# Binding a phage tail assembly protein with a nanobody: the interface, mutation by mutation

The target was a phage tail assembly protein from Pseudomonadota, or possibly one domain of it. The binder was a nanobody, a single-domain antibody that reaches its target mostly through three loops, CDR1 to CDR3.

Target: MVAKITKPAGADEDKKDLPAWLKPGDGFVDVVLSRALDLSGSKTTVLRVREVTVDDQLTVEEMKGSEARKEISLFANLCEVSPADIAKLPLRDYARLQASLGVFTD

Starting nanobody: QVQLQESGGGLVQAGGSLRLSCAGSGRISSGSLLAWFRQAPGKEREFVSSIGWGNGSTVYRDSVKGRFTIARDNAANAVYLQMNSLKPEDTAVYYCAALLLRRVRTYWGQGTQVTVSS

In silico complex, binder last:
Amino acid sequence: MVAKITKPAGADEDKKDLPAWLKPGDGFVDVVLSRALDLSGSKTTVLRVREVTVDDQLTVEEMKGSEARKEISLFANLCEVSPADIAKLPLRDYARLQASLGVFTD
Amino acid sequence: QVQLQESGGGLVQAGGSLRLSCAGSGRISSGSLLAWFRQAPGKEREFVSSIGWGNGSTVYRDSVKGRFTIARDNAANAVYLQMNSLKPEDTAVYYCAALLLRRVRTYWGQGTQVTVSS
Repeated sequence: MVAKITKPAGADEDKKDLPAWLKPGDGFVDVVLSRALDLSGSKTTVLRVREVTVDDQLTVEEMKGSEARKEISLFANLCEVSPADIAKLPLRDYARLQASLGVFTD
Repeated sequence: QVQLQESGGGLVQAGGSLRLSCAGSGRISSGSLLAWFRQAPGKEREFVSSIGWGNGSTVYRDSVKGRFTIARDNAANAVYLQMNSLKPEDTAVYYCAALLLRRVRTYWGQGTQVTVSS
């Protein structure tokens, strides 16, 4: 017997309270930064966060280091930038990345 | 700390059905994926299905799509796998996993055996 299903993918039509700096798309979310930043020599105002998969988590979980450093590596992979680029984000912008994960799971 | 316990495995004839349950103890936070994996003897553990803990978004391995359905019940702290049209190649130990994305930490159950006889 199939257990209860409360919210299938794509059925949540009441996500009207996303902050303006989260812009969902098909398989990604664009995160608008609080200001333009120099990331790997590129002036960047938006980071595109690819939809996280189980494999993404397991891959970075195997790395050595703290949970915080693994989270930085996860974002680096999802945004296709270096871990150093993620690590130098203003805390406000890092928090925007953290919020973006909820788009894929909440 | 999250602990997971699978149940519902057993022996079933090909074409039959089973429903696996995964009971969680401990808080499963927002920003989490719940998943089922399986491992046949001598093979690597492989992904079967996942569900977003908050939004119910699902992913299936191609070979089980249309036959297996994952579901969660947040109030019961539980995840389920309905397995229909079972085939001998579905024979494996099935594991429940909770992936906490913000902690980059995966908690695993101990597994439940599913055996599909031809």

Numbering simply counts along each chain as shown; it is not an antibody scheme. Every structure and every effect below was computed by a structure prediction model, with its rating of the interface as the basis, and nothing was measured.

## The site

The target's surface here mixes greasy and charged patches. Val54, Leu58 and Val60 are nonpolar, Glu61, Glu67 and Glu71 are acidic, and Gln57 sits among them. A second stretch runs from Gln98 to Asp106 at the chain's end.

In the starting model, the nanobody's CDR3 covered the first region: Leu99 and Leu101 lay against Val54, Val52 and Gln57, Val104 sat by Val60 and Lys70, and Arg102 and Arg103 paired with Glu71 and Glu67. CDR2 met Phe104 to Asp106 through Gly54 and Asn55. CDR1 added Gly31 and Leu33, while framework residues Phe37 and Phe47 touched Val54.

Each candidate below was built on the working design, meaning the best one so far.

## CDR3: Leu99 and Thr106

The first candidate carried L99I and T106D. It should bind the target far less avidly than the working design, which stayed as it was. Leu99 had been in contact with the target's Val54 and Gln57, and Thr106 had hydrogen-bonded to Gln57 and Glu61 while touching Leu58. The model gave no reliable placement for the variant, so its new contacts are unknown. Asp106 would bring a negative charge up to the target's Glu61, a likely source of repulsion, though the pair can't be separated.

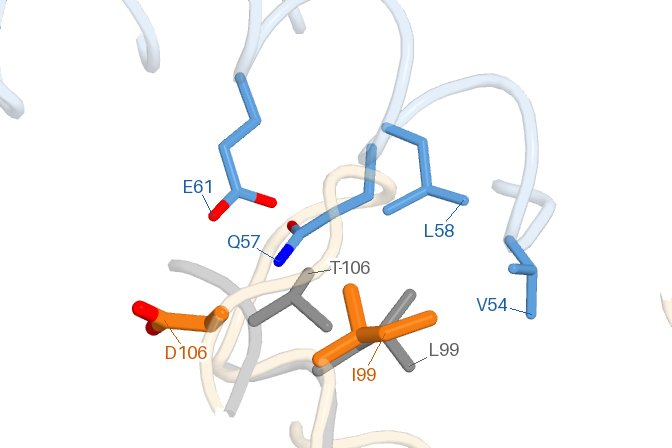
Close-up of L99I and T106D laid onto the earlier design's pose, with old side chains in gray, new ones in orange and the target's Val54, Gln57, Leu58 and Glu61 in blue. These views use one predicted model apiece and draw its polar contacts as dashes; the text goes by what most predictions agree on, which may be fewer bonds.

Next came T106V alone. In this variant, the binder's predicted hold on the target was much weaker, and the working design was kept. Valine is close to threonine in size but has no hydroxyl, so it can't make the side-chain hydrogen bonds to the target's Gln57 and Glu61. That loss probably mattered, although the variant's own binding pose was too uncertain to read.

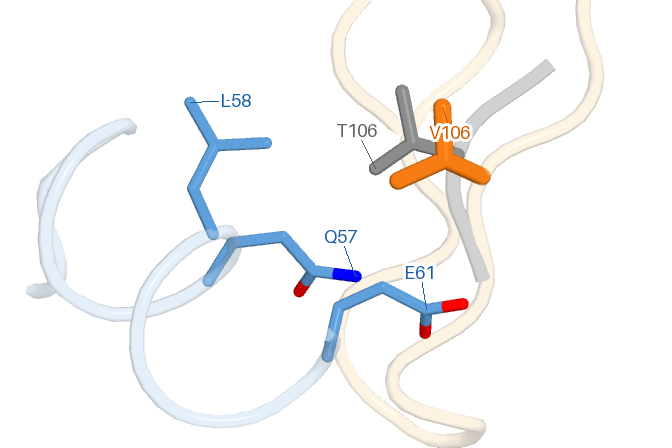
Close-up of T106V with the target's Gln57, Leu58 and Glu61.

L99S was also tried alone. Predicted affinity flag: down, and by a wide margin, so nothing was carried forward. Serine is smaller and more polar than leucine, and it probably couldn't replace the nonpolar contact with the target's Val54. Again, no dependable pose came out.

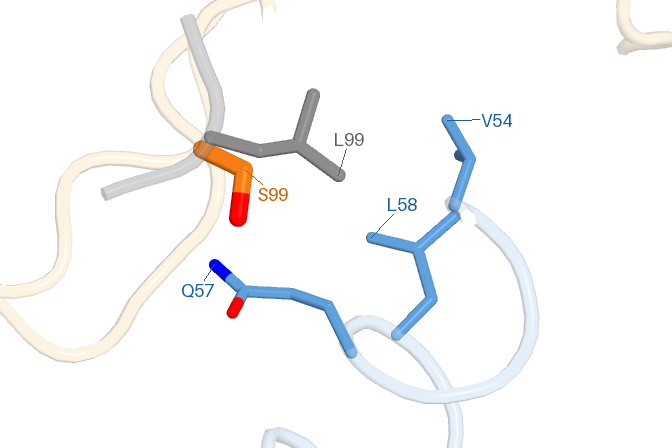
Close-up of L99S laid onto the earlier design's pose, with the target's Val54, Gln57 and Leu58.

## CDR2: Trp53 and Asn55

This candidate combined W53V and N55Y. The two together were predicted to make the nanobody bind the target far worse, and the working design didn't change. Trp53 had only grazed the target's Thr105. Asn55 was busier: its side chain hydrogen-bonded to the backbone of Phe104, its backbone bonded to that of Thr105, and it also touched Asp106. Tyrosine is much bulkier and lacks asparagine's amide, so it may not have fitted that role, but the model couldn't settle the new arrangement and W53V may have contributed.

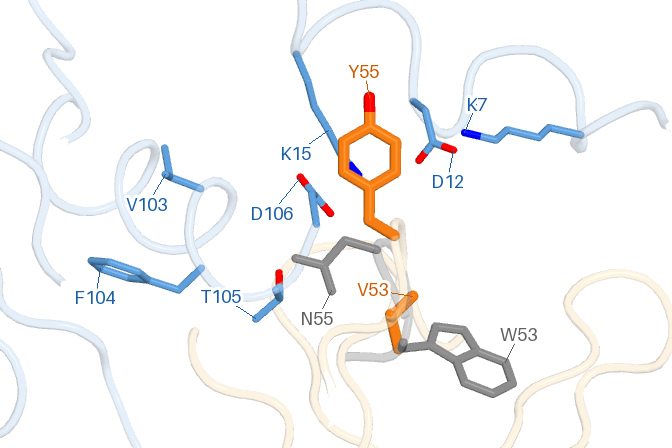
Close-up of W53V and N55Y, with the target's Val103, Phe104, Thr105 and Asp106 among the residues drawn.

## Across CDR3 and its neighbors

L99Q and V104K were paired next. The double mutant should bind the target far less avidly than the working design, which stayed in place. Leu99 was the contact to Val54 and Gln57; Val104 nestled among the target's Val60, Glu61, Lys70 and Glu71. Both mutations swapped a nonpolar side chain for a polar or charged one, which probably suits the greasy parts of those pockets poorly. With no trustworthy pose, the blame can't be divided.

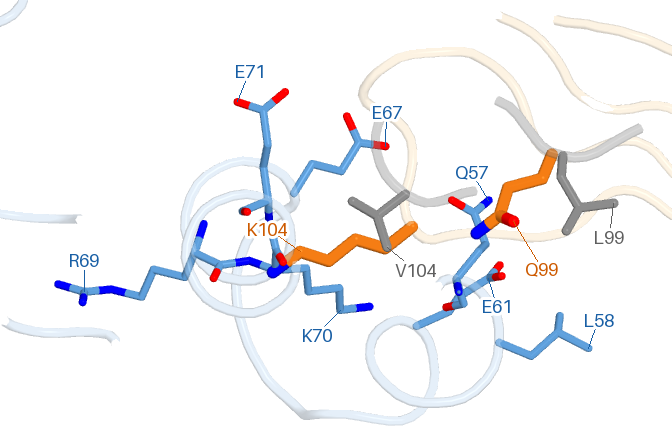
Close-up of L99Q and V104K laid onto the earlier design's pose, with the target's Gln57, Leu58, Glu61, Lys70 and Glu71 among the residues drawn.

Then four mutations went in at once: L33I, G56Q, L101K and R105K. In this variant, the predicted hold on the target was far weaker, so the working design remained. Leu33 had touched Val54 and Thr105, Leu101 had touched Val52 and Gln57, and Arg105 had used its backbone to bond with Gln57; Gly56 had no steady contact. L101K put a charge where a nonpolar side chain had faced the target's Val52, a plausible problem, but four simultaneous changes and an unresolved pose leave the cause open.

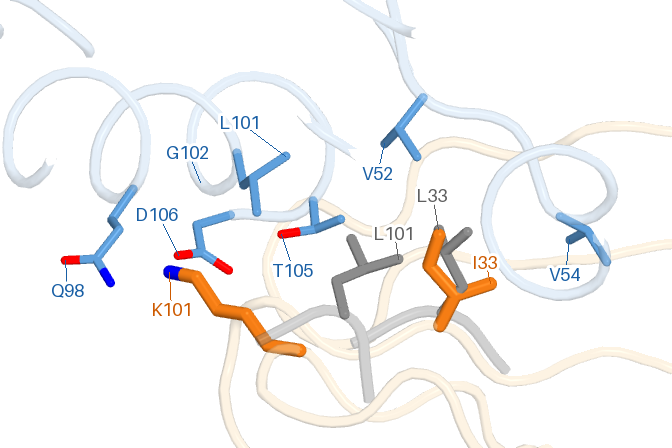
Close-up of L33I and L101K laid onto the earlier design's pose, with the target's Val52, Val54, Leu101 and Thr105 among the residues drawn.

L99F and T106D formed the next pair. Affinity flag, as modelled: sharply down, with no change to the working design. Phenylalanine keeps position 99 nonpolar but is larger than leucine, while Asp106 again set a negative charge near the target's Glu61. The second is the easier one to suspect. The model didn't commit to a pose, and neither mutation was isolated here.

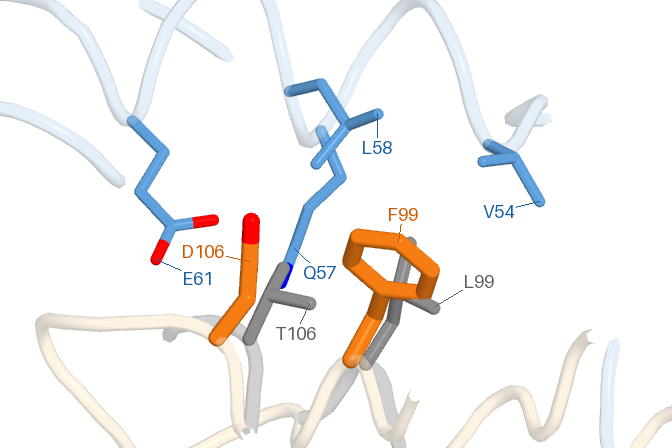
Close-up of L99F and T106D laid onto the earlier design's pose, with the target's Val54, Gln57, Leu58 and Glu61.

The following candidate had L99I and R102Y. Together they were predicted to make the nanobody bind the target much worse, and they were dropped. Arg102 had formed a salt bridge with the target's Glu71 and rested against Gln98. Tyrosine is uncharged at neutral pH and can't form that salt bridge, which may explain part of the drop. L99I came along too, and the pose was unclear.

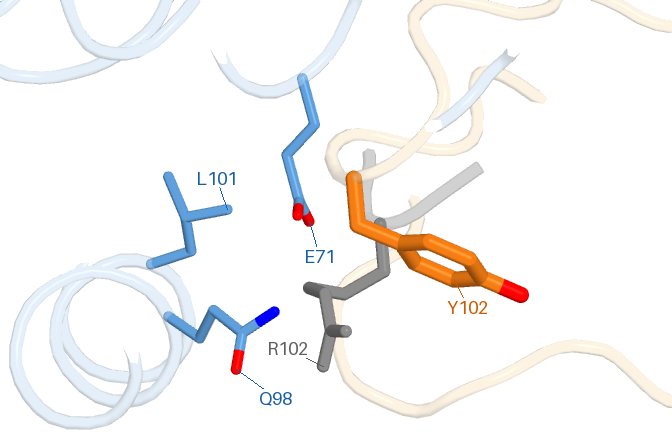
Close-up of R102Y laid onto the earlier design's pose, with the target's Glu71, Gln98 and Leu101.

G54S was combined with L99Q. This mutant should bind the target far less avidly than the working design, so that design stood. Gly54 had bonded to Thr105 backbone to backbone, which a serine could in principle still do, so the old contacts don't explain what G54S contributed. Gln99 is polar where leucine had met Val54, a more likely weakness, but no firm pose backs that up.

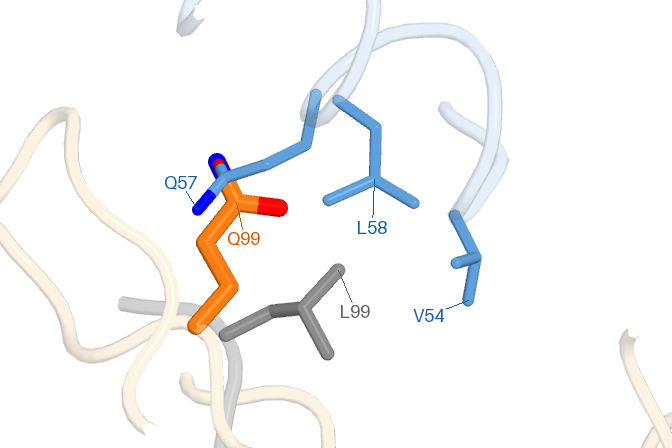
Close-up of L99Q laid onto the earlier design's pose, with the target's Val54, Gln57 and Leu58.

## CDR1: Gly31 and Leu33

G31H was tested by itself. In this variant, the binder's hold on the target was predicted to be stronger, and it became the working design. Glycine had offered only a backbone hydrogen bond to Asp106. Histidine kept that bond and added side-chain ones to Asp106 and to the backbone of Gln98, plus contact with the target's Leu101 and Gly102. A polar ring in place of no side chain at all is the likely reason, though the whole pose also shifted.

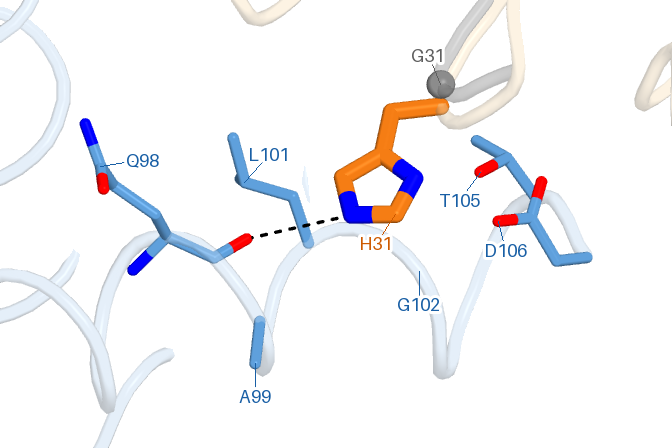
Close-up of G31H with the target's Gln98, Leu101, Gly102, Thr105 and Asp106 among the residues drawn.

L33M and L100V were then added to that design. Predicted affinity flag: flat, so neither was carried forward. Met33 kept touching Val54 but lost Thr105, and Val100 kept the backbone bond to Gln57 that Leu100 had made. Elsewhere, His31 lost its bond to the backbone of Gln98, while the nanobody's Thr58 and Val59 picked up contacts near the target's Ala3, Ile5 and Thr6. These nonpolar-for-nonpolar swaps were probably mild, with gains and losses roughly offsetting.

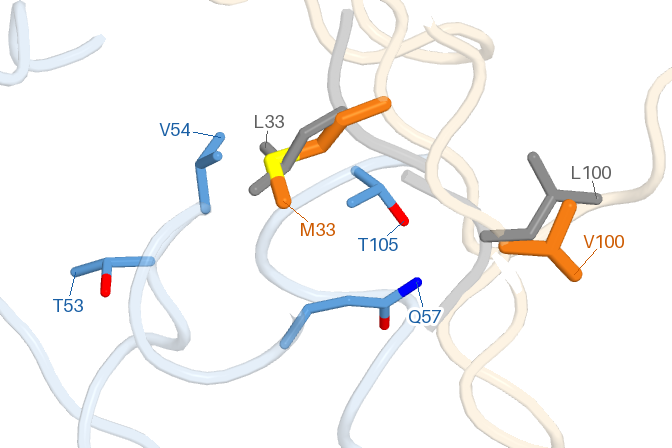
Close-up of L33M and L100V with the target's Thr53, Val54, Gln57 and Thr105.

## The CDR3 leucines, Arg105 and Gly52

L99K came with L101F. The pair was predicted to make the nanobody bind the target far worse, and the G31H design was kept. Leu99 now met Leu58 as well as Val54 and Gln57, so a charged lysine there probably fitted badly. Phe101 stayed nonpolar but grew larger; its share is unknown, since the pose was unresolved.

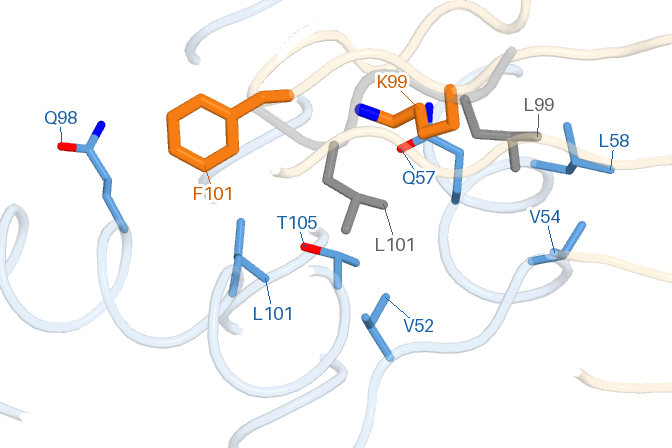
Close-up of L99K and L101F laid onto the earlier design's pose, with the target's Val52, Val54, Gln57 and Leu58 among the residues drawn.

G52Q was paired with R105Y. This mutant should bind the target far less avidly than the working design, which didn't move. Gly52 had barely met Thr105. Arg105 held Gln57 through its backbone and, in this design, also formed a salt bridge with Glu67. Tyrosine would give up that salt bridge, a possible contributor, but G52Q was never separated from it and the pose was indistinct.

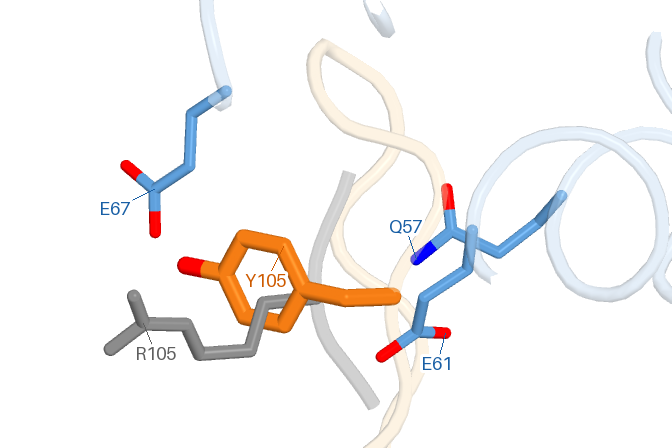
Close-up of R105Y laid onto the earlier design's pose, with the target's Gln57, Glu61 and Glu67.

## Leu33 and Thr106 together

L33M returned, this time with T106S. In this variant, the predicted hold on the target was stronger, and both mutations joined G31H in the working design. Met33 kept Val54 and lost Thr105. Ser106 kept both its backbone and side-chain bonds to Glu61, but gave up Gln57 and Leu58, and Leu100's backbone bond to Gln57 went too. Serine retains the hydroxyl, which fits with Glu61 being held, yet the contacts don't explain a net gain.

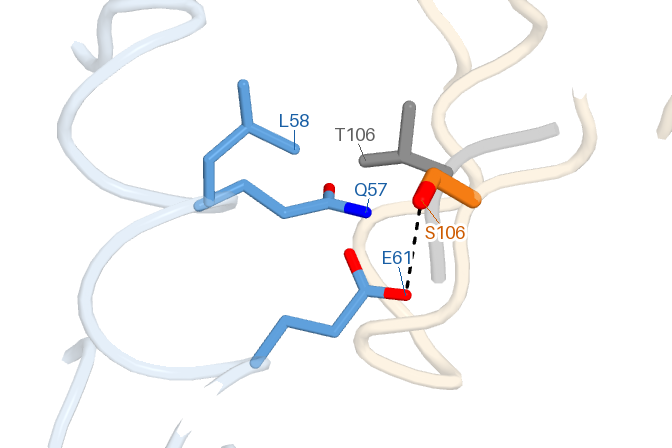
Close-up of T106S with the target's Gln57, Leu58 and Glu61.

## Wider changes around the loops

V59K, R102Y, V104A and S106N were made together. Affinity flag, by prediction: steeply down, so the working design was unchanged. Val59 had no steady contact, but Arg102 had its salt bridge to Glu71, Val104 its contacts around Val60 and Lys70, and Ser106 its bonds to Glu61. Losing the positive charge at 102 may have hurt, as may the smaller alanine at 104. Without a clear pose, no single one can be blamed.

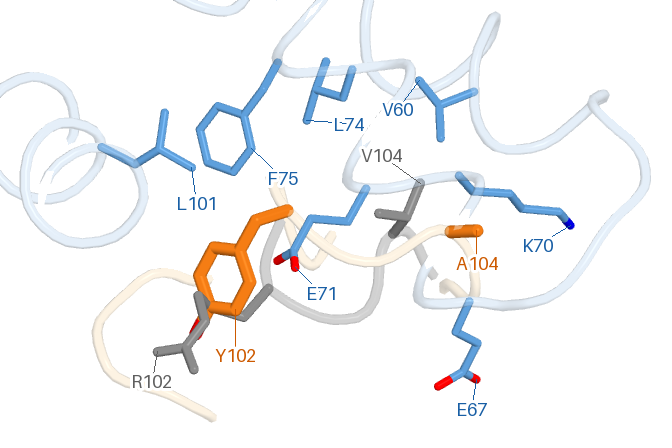
Close-up of R102Y and V104A with the target's Val60, Glu67, Lys70 and Glu71 among the residues drawn.

The next candidate carried S30N, A35F, G52M and T58Y. The set was predicted to make the nanobody bind the target far worse, and none was kept. Ser30, Ala35 and Gly52 had only light contact with Asp106, Val54 and Thr105, and Thr58 had none that lasted. All four side chains grew, so crowding is a fair guess, but the model left the pose open.

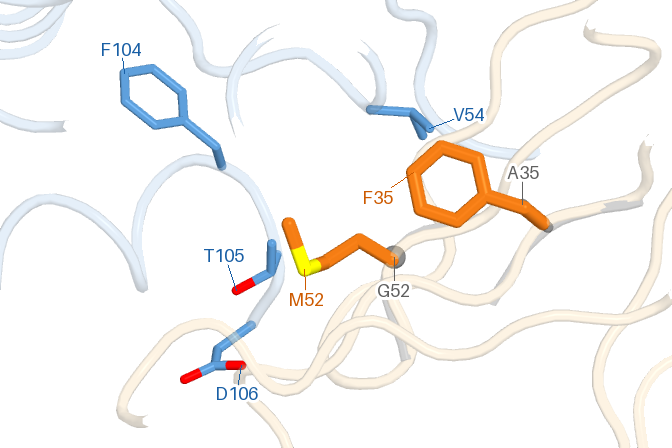
Close-up of A35F and G52M laid onto the earlier design's pose, with the target's Val54, Phe104, Thr105 and Asp106.

## CDR1 Ser29 and the CDR3 arginines

S29P, L100V, R102K and R103E were combined. This mutant should bind the target more avidly than the working design, and all four were carried forward. Pro29, like Ser29, had no steady contact, and Val100 only brushed Gln57, as Leu100 had. Lys102 stayed positive but lost the salt bridge to Glu71, keeping slight contact with Glu67 and Glu71. Glu103 remained at the edge of Glu67, and Arg105 lost its salt bridge there. His31 switched its side-chain bond from the backbone of Gln98 to that of Gly102, and the nanobody's Leu101 reached the target's Leu101. These mixed changes don't account for the gain.

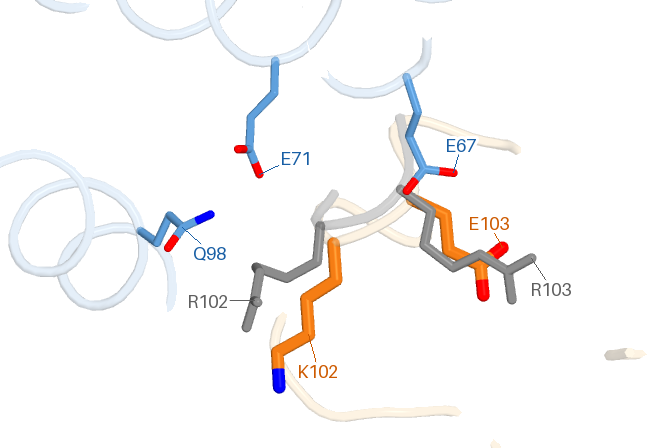
Close-up of R102K and R103E with the target's Glu67, Glu71 and Gln98.

That last working design was the best overall, predicted to bind far better than the start. It carries S29P, G31H, L33M, L100V, R102K, R103E and T106S.

Final nanobody: QVQLQESGGGLVQAGGSLRLSCAGSGRIPSHSMLAWFRQAPGKEREFVSSIGWGNGSTVYRDSVKGRFTIARDNAANAVYLQMNSLKPEDTAVYYCAALVLKEVRSYWGQGTQVTVSS

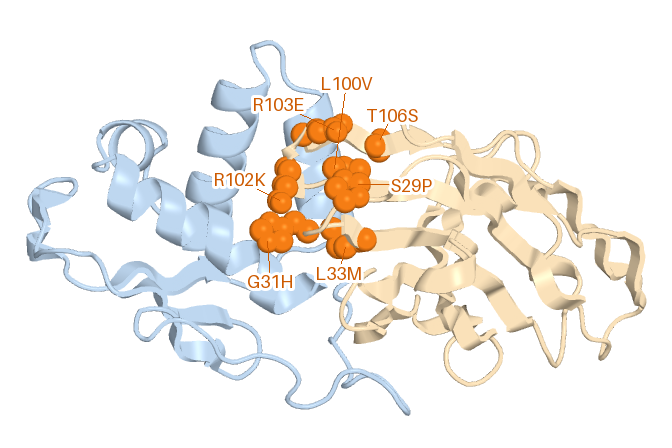
The whole final complex, with the target in pale blue, the nanobody in pale orange and the side chains that differ from the start as orange spheres.

## What this target wants from a binder

The predictions favor a nonpolar CDR3 core. Leucine at 99 is the safest choice against Val54, Gln57 and Leu58: serine alone was predicted to be far worse, and every other replacement failed in company. Keep Leu101 and Val104 too, with less certainty, since their replacements were never tested alone.

At 106, favor a small side chain with a hydroxyl to hold Glu61. Threonine and serine both served, while valine alone did badly in the predictions; aspartate and asparagine failed only within combinations. At 31, histidine has the clearest support, reaching Asp106 and the nearby backbone. Methionine is tolerated at 33 beside Val54.

Near Glu67 and Glu71, a positive charge at 102 looks prudent, though the salt bridge itself seems dispensable. The R103E result came in a group, so it is no general case for acids there. Leave Asn55 and Gly54 to hold the Phe104 to Asp106 stretch, and be wary of bulk at Gly52, remembering that none of those CDR2 positions was tested alone.